# Editing a minibinder against a CoA-binding domain-containing protein

The target is a bacterial CoA-binding domain-containing protein.

Target sequence: MNVSDSEIKSLLQSYKSITVYGLSHDPSKPSHYVPVFIREKGWNVLGTYPKEHNVGSFPIFKNLNEIPKEDRKFIDVFRSSDKIPEVVDEIIALGGTEVLWLQLGISHPEAEKKAEDAGIKVVSNRCLIIEYNRFF

Starting binder sequence: QVLYEEMSEGQLEEDMRIIIKMIRMIAEALLRRLRRRRNGEEDEYGEYDEYDEYEYSDDEQMRILMELMKMLRRLIRIRRRRRRQ

Every structure and binding effect described here comes from computed predictions, not from measurement.

## Design 1

Q: The starting binder is the first reference. In its helix 3, I64 rests against target L104, and E67 grazes the same residue. What does I64T/E67T do?

A: It ranks about the same, so the reference stays. The threonines keep the same contacts with target L104, perhaps because a threonine methyl group still offers some nonpolar surface.

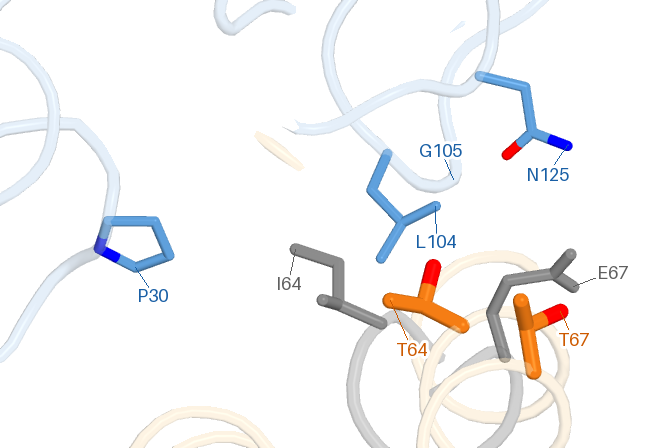
I64T/E67T near target L104 and G105, with old side chains in gray, new ones in orange and target residues in blue. In every panel, a dashed line is a polar contact in that particular model; the text counts only contacts that most of the models share.

## Design 2

Q: In the binder's loops, L3 touches target R134, while E55 lies against target S31 and F78 and forms a salt bridge with K29. Binder Q61, in helix 3, has no lasting contact. How does L3E/E55G/Q61L fare?

A: It ranks worse and is dropped. No reliable binding pose emerges, so contacts cannot show which edit is responsible.

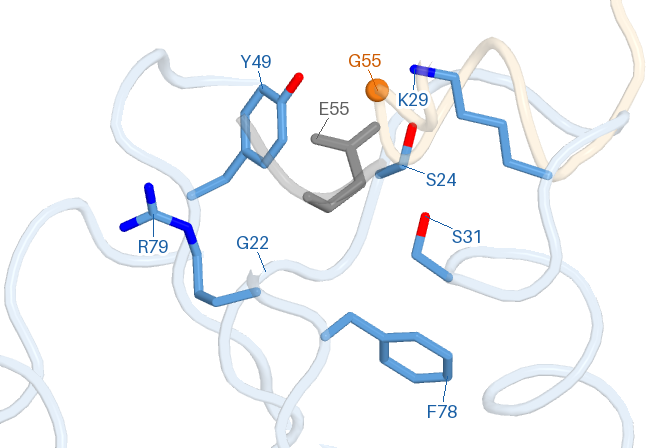
E55G, overlaid on the reference pose, near target K29, S31 and F78.

## Design 3

Q: Binder Q11, in helix 1, grazes target R134. Binder loop residue Y56 contacts target F78 and I106 and hydrogen-bonds to the L104 backbone. What follows from Q11D/Y56L?

A: Predicted binding hardly changes, and neither edit is kept. D11 has no stable contact. L56 loses the hydrogen bond but lies against target R79 and I106, suggesting that another hydrophobic side chain can serve here.

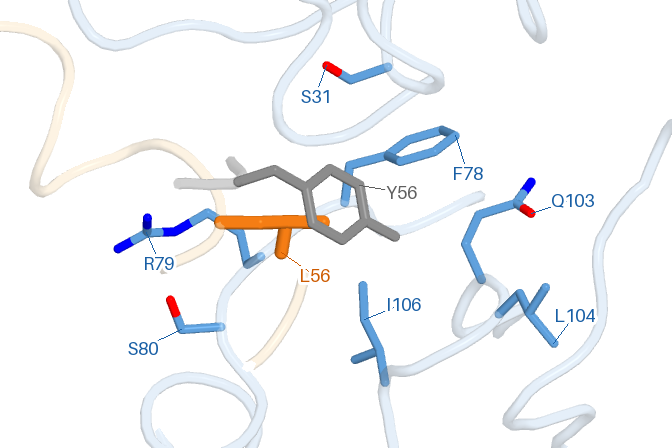
Y56L among target F78, R79, L104 and I106.

## Design 4

Q: Binder loop residue Y54 nestles among target G22, Y49, P50 and R79. Binder L3 touches target R134, and helix 3's E60 touches target S80. Where does L3Q/Y54E/E60S rank?

A: It is about level with the reference, which stays. The pose shifts: Q3 grazes target D5, S60 loses contact, and E54 forms a salt bridge with target R79 and a hydrogen bond to the S80 backbone. New polar contacts may offset the lost ring.

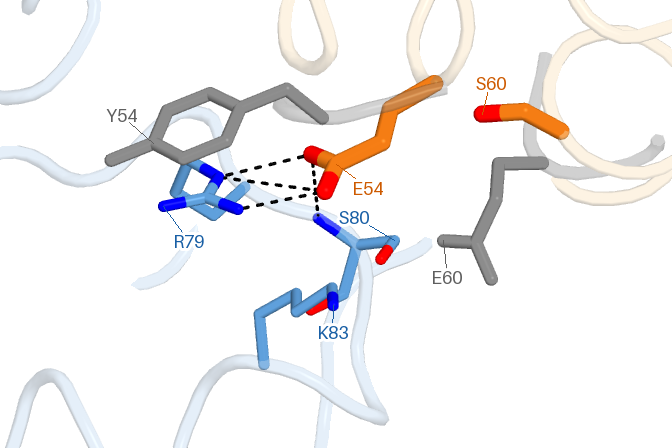
Y54E/E60S near target R79, S80 and K83, with the old binder overlaid on the new pose.

## Design 5

Q: In binder helix 1, D15 pairs with target R134, and R33 has no stable contact. Binder E55 pairs with target K29. What is expected of D15N/R33D/E55L?

A: Little change is expected, and the edits are set aside. Both salt bridges vanish, with N15 only brushing the target and L55 disengaged. Neither bridge seems essential in the starting binder.

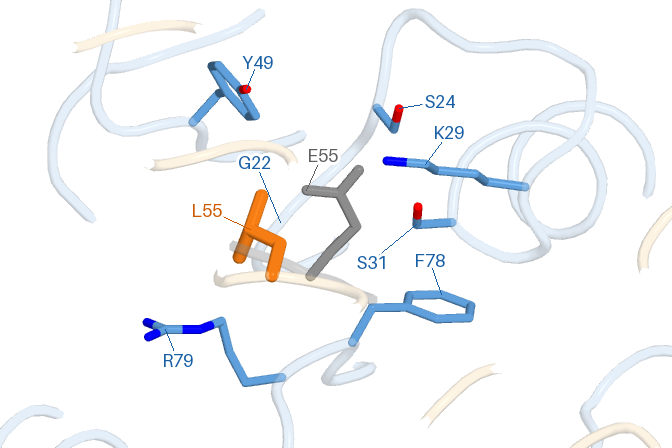
E55L near target K29, S31 and F78.

## Design 6

Q: Binder Y51, in helix 2, lies against target Y49, P50 and K51. Binder E55 pairs with target K29, E67 grazes target L104, and R33 has no steady partner. How does R33A/Y51R/E55Q/E67R compare?

A: It is a poorer predicted binder and is discarded. With no dependable pose, the cause is uncertain. Added positive charge may be unwelcome near target K29, K51 and R79.

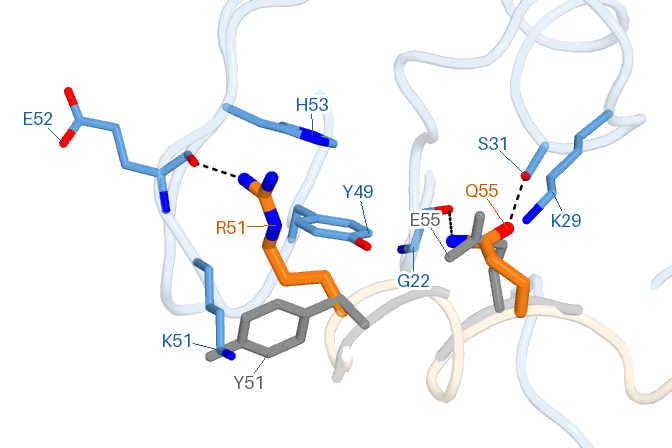
Y51R/E55Q near target K29, S31, Y49 and K51.

## Design 7

Q: Binder A29, in helix 1, grazes target S28. Binder E55 contacts target K29, S31 and F78, and helix 3's M71 touches target I130. What comes of A29H/E55N/M71V?

A: The ranking is essentially unchanged, so the reference stands. H29 reaches target K29, and V71 loses contact. N55 hydrogen-bonds to target S31 and the G22 and F78 backbones, which may make up for the missing salt bridge.

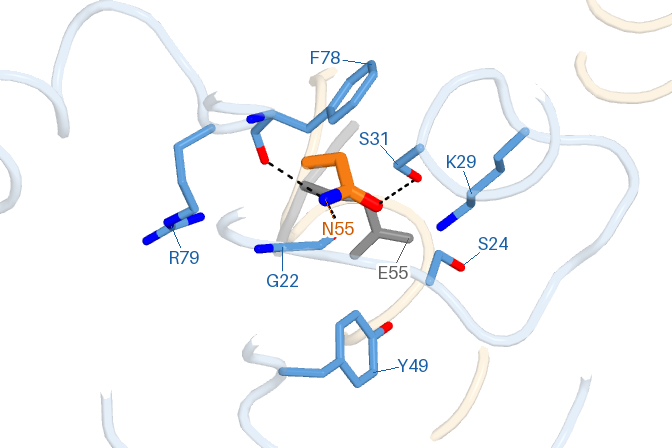
E55N beside target G22, S31 and F78.

## Design 8

Q: Binder Q11 only brushes target R134, while binder Y51 covers target Y49, P50 and K51. What does Q11N/Y51W do?

A: It ranks far better and becomes the reference. N11 sits against target N133 and hydrogen-bonds to its backbone, and binder M7 and E14 also gain contacts with that residue. W51 rests on target Y49.

The shorter amide may seat helix 1 more snugly, and the broad indole may suit its aromatic neighbor. Neither edit is tested alone, so the credit cannot be divided.

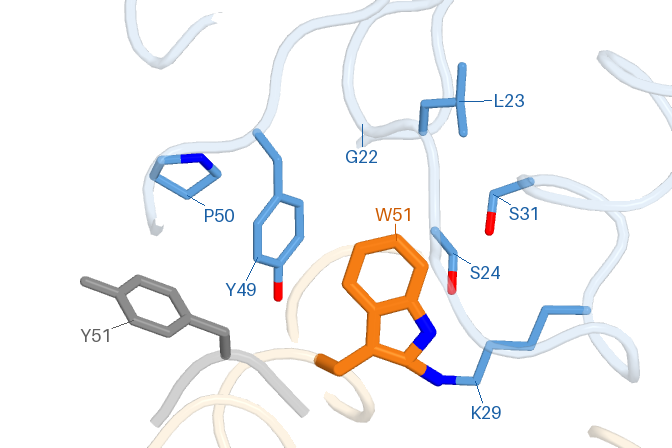
Y51W beside target Y49 and P50.

## Design 9

Q: In the new reference, helix 1's I18 contacts target Y33 and I129, and helix 2's E50 pairs with target K51. Binder Y56 touches target G105 and bonds to the L104 backbone. How does I18V/E50S/Y56G fare?

A: It is predicted to impair binding greatly and is dropped. In a different pose, V18 meets target E40, S50 makes a backbone hydrogen bond with target R79, and G56 has no lasting contact. Glycine may leave the loop too flexible and poorly packed, though its effect is not isolated.

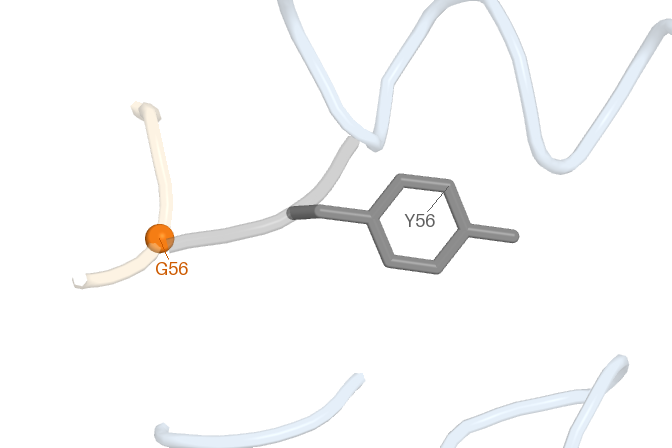
Y56G, with the old binder overlaid on the new pose and no target residue near enough to draw.

## Design 10

Q: In binder helix 1, E14 hydrogen-bonds to target N133 and K21 leans on target Y33. Helix 2's D52 pairs with target K29, and binder E55 bonds to target S31 and S80. Where does E14Y/K21V/D52Q/E55N rank?

A: It ranks worse, and the reference stays. The binder docks differently, with Y14 on target E40, V21 out of contact and N55 only skimming the surface. Q52 hydrogen-bonds to target S24, K29 and Y49, apparently too little to replace the original contacts.

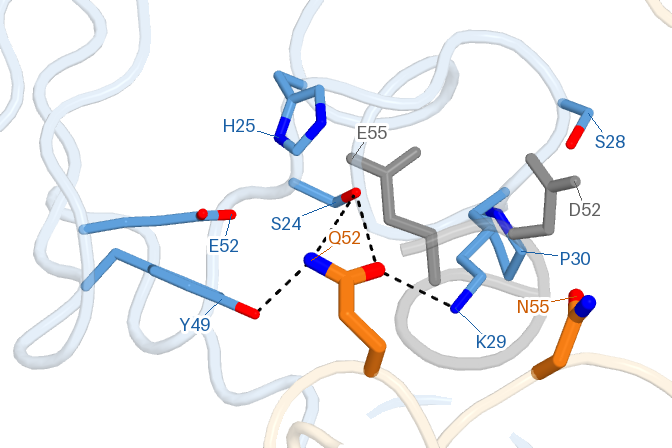
D52Q/E55N near target S24, K29, P30 and Y49, with the old binder overlaid on the new pose.

## Design 11

Q: Binder D15 contacts target I130 and N133, and binder I18 contacts target Y33 and I129. Binder Y56 bonds to target L104, while helix 3's R63 grazes target G105. What follows from D15S/I18M/Y56V/R63L?

A: It ranks about the same and is not kept. The pose is different: S15 and M18 brush target E40, V56 meets target P30, and L63 meets target I130. These new hydrophobic contacts may compensate, but they say little about what suits the original pose.

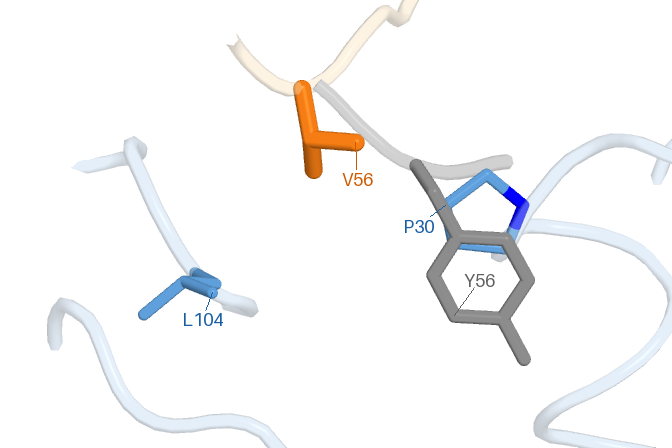
Y56V near target P30 and L104, with the old binder overlaid on the new pose.

## Design 12

Q: Along binder helix 1, E14 bonds to target N133, K21 touches target Y33, and M25 lies against target K29 and P30. What is expected of E14H/K21M/M25Y?

A: The edits are expected to help, and all three enter the reference. H14 keeps the hydrogen bond and adds contact with target F37, while M21 and Y25 retain their predecessors' partners. Histidine offers both a ring and a polar group, and methionine plausibly suits the aromatic target Y33, but the gain belongs to the set.

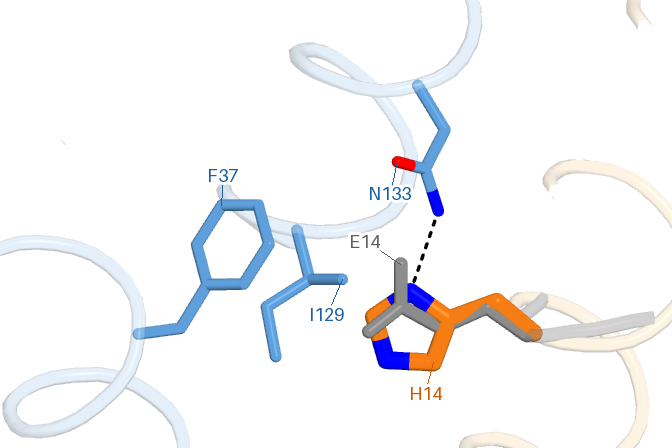
E14H beside target F37, I129 and N133.

## Design 13

Q: Binder M22, in helix 1, sits against target P30 and L104, and binder E60 hydrogen-bonds to target S81. How does M22H/E60N compare?

A: It is a far poorer predicted binder and is discarded. H22 keeps both partners and adds a hydrogen bond to target Y33, but N60 only grazes target S81, and binder Y54 loses target G22 and Y49. A polar ring on a nonpolar patch may be costly, as may the loosened loop.

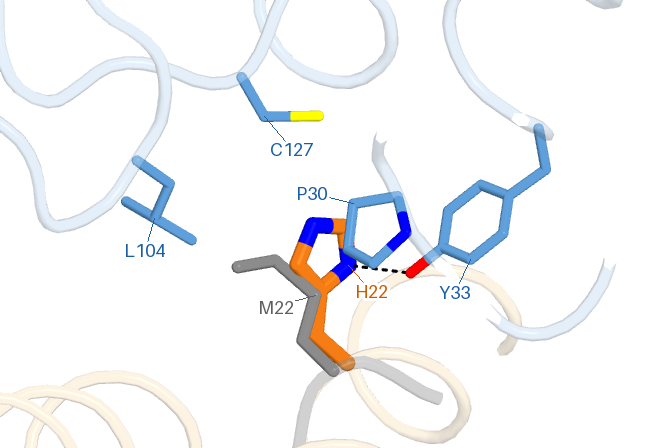
M22H among target P30, Y33, L104 and C127.

## Design 14

Q: Binder loop residue Y4 touches target R134. Binder D15, E55 and E60 hydrogen-bond to target N133, S31 and S81, respectively. What does Y4A/D15E/E55D/E60S do?

A: It ranks far worse, leaving the reference in place. In a different pose, A4 has no stable contact, E15 pairs with target K41, and D55 and S60 make only glancing contact. The edits at 15 and 55 preserve charge, so side-chain length may matter, although the other two edits could also explain the loss.

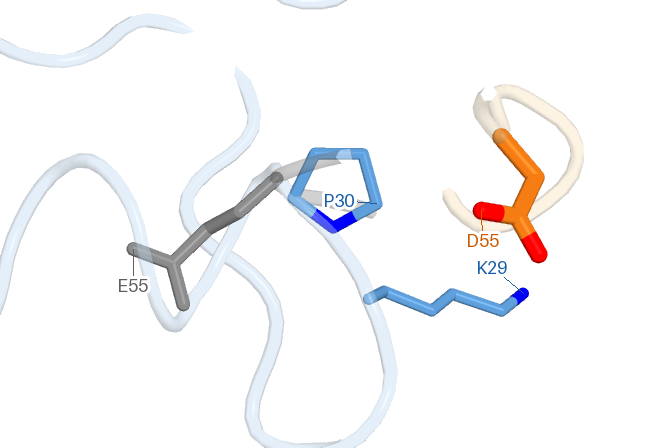
E55D near target K29 and P30, with the old binder overlaid on the new pose.

## Design 15

Q: Binder I19, in helix 1, contacts target I130, and helix 2's E53 grazes target S80. Binder E55 bonds to target S31 and, backbone to backbone, to S80, while binder E60 bonds to target S81. What comes of I19Q/E53F/E55P/E60R?

A: The edits are expected to hurt badly and are dropped. No trustworthy pose is available to explain why. Proline lacks a backbone NH and restricts loop shape, making it one suspect among four.

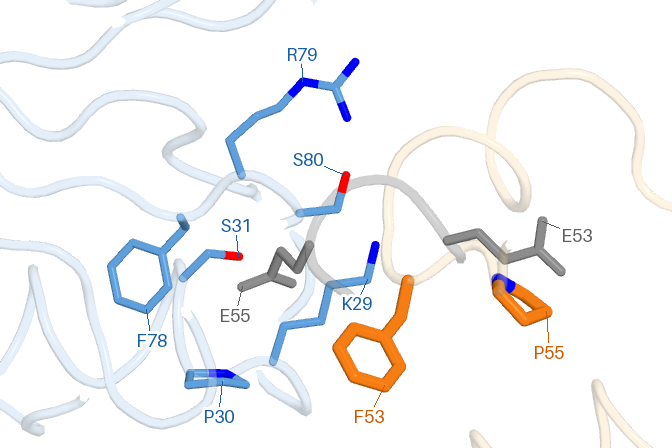
E53F/E55P, overlaid on the reference pose, near target S31, F78 and S80.

## Design 16

Q: Binder D52 now has no steady partner, while binder E55 engages target S31, F78 and S80. How does D52Y/E55W fare?

A: It is predicted to impair binding and is not kept. The pose shifts, with Y52 grazing target Y49 and W55 skimming target P30, L104 and G105. The hydrogen bonds at binder position 55 are gone, suggesting that tryptophan fits this partly polar site poorly.

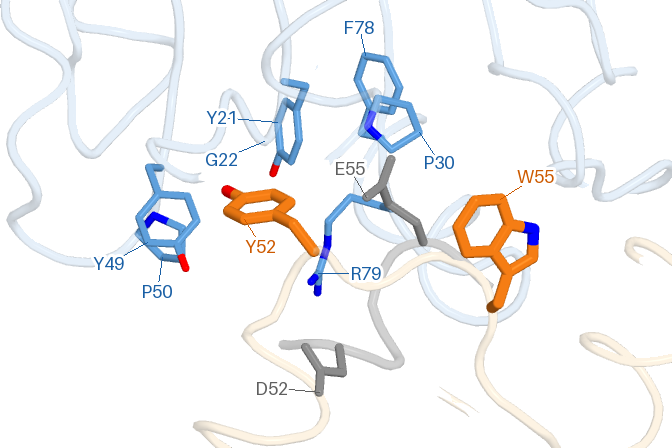
D52Y/E55W near target P30, Y49 and F78, with the old binder overlaid on the new pose.

## Design 17

Q: Binder loop residues L3 and M7 touch target F135 and N133, respectively. Binder D15 contacts target I130 and N133, and binder I18 contacts target Y33 and I129. Where does L3P/M7V/D15N/I18V rank?

A: It ranks better and becomes the reference. P3 loses contact, V7 meets target R134, and V18 lies against target I129 and I130. N15 keeps the hydrogen bond to target N133 and adds one to the I130 backbone, probably because an amide can donate where a carboxylate cannot. Binder E55 also regains its salt bridge with target K29.

D15N appears in the neutral design 5 and I18V in the far poorer design 9, so any benefit from them may depend on context.

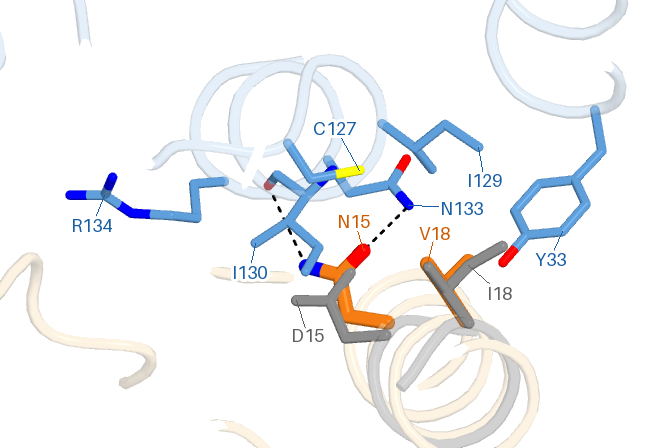
D15N/I18V beside target I129, I130 and N133.

## Design 18

Q: Binder Y25 touches target K29, and binder Y54 fits among target G22, Y49, P50 and R79. In helix 3, E60 bonds to target S81 and I64 touches target G105. What is expected of Y25E/Y54W/E60S/I64A?

A: It is a far poorer predicted binder, so the reference stays. W54 gains target Y21 but loses Y49 and the backbone hydrogen bonds with R79 and S80. Binder E25, S60 and A64 only brush the surface. The larger ring may unsettle the loop while the smaller side chains thin the interface.

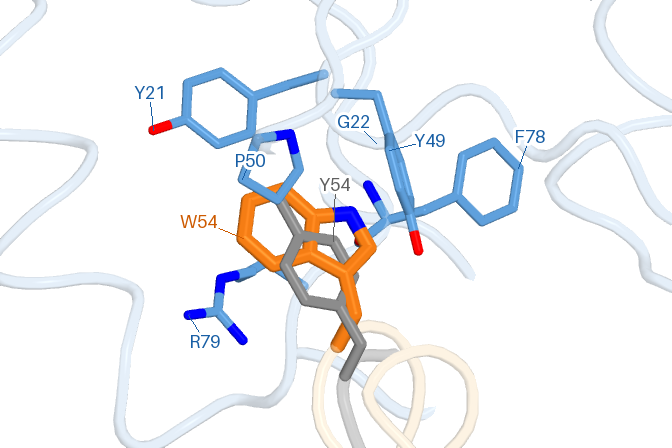
Y54W among target Y21, G22, Y49, P50 and R79.

## What the target wants from a binder

Design 17 is the best overall and ranks far better than the start, with a confidently predicted interface. It carries L3P/M7V/Q11N/E14H/D15N/I18V/K21M/M25Y/Y51W.

Final binder sequence: QVPYEEVSEGNLEHNMRVIIMMIRYIAEALLRRLRRRRNGEEDEYGEYDEWDEYEYSDDEQMRILMELMKMLRRLIRIRRRRRRQ

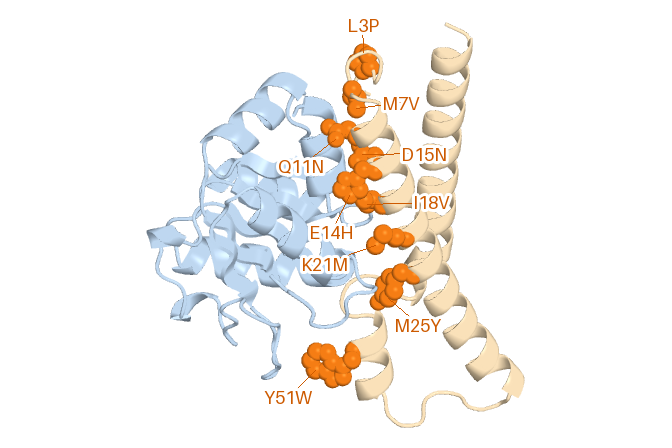
The final complex, with the target in pale blue, the binder in pale orange and side chains that differ from the start as orange spheres.

Along binder helix 1, the predictions favor neutral hydrogen-bonding side chains, N11, H14 and N15, around target N133. Hydrophobic and aromatic residues follow: binder V18 and I19 on target I130, M21 on target Y33, M22 on target P30 and L104, and Y25 on target K29.

In binder helix 2 and the next loop, they favor aromatic rings, with W51 against target P50 and K51, Y54 among target G22, Y49, P50 and R79, and Y56 on target G105 and I106. Binder E55 supplies polar contacts to target K29, S31 and S80. In helix 3, E60 bonds to target S81, and the nonpolar L68 and M71 cover target L104.

The predictions disfavor designs with histidine at binder position 22, arginine at 51, tryptophan at 54 or glycine at 56. Replacing binder E55 or E60 is sometimes tolerated in the starting binder, but it always accompanies a poorer rank once Q11N/Y51W is in place. Because every edit comes with others, these preferences are inferred from combinations.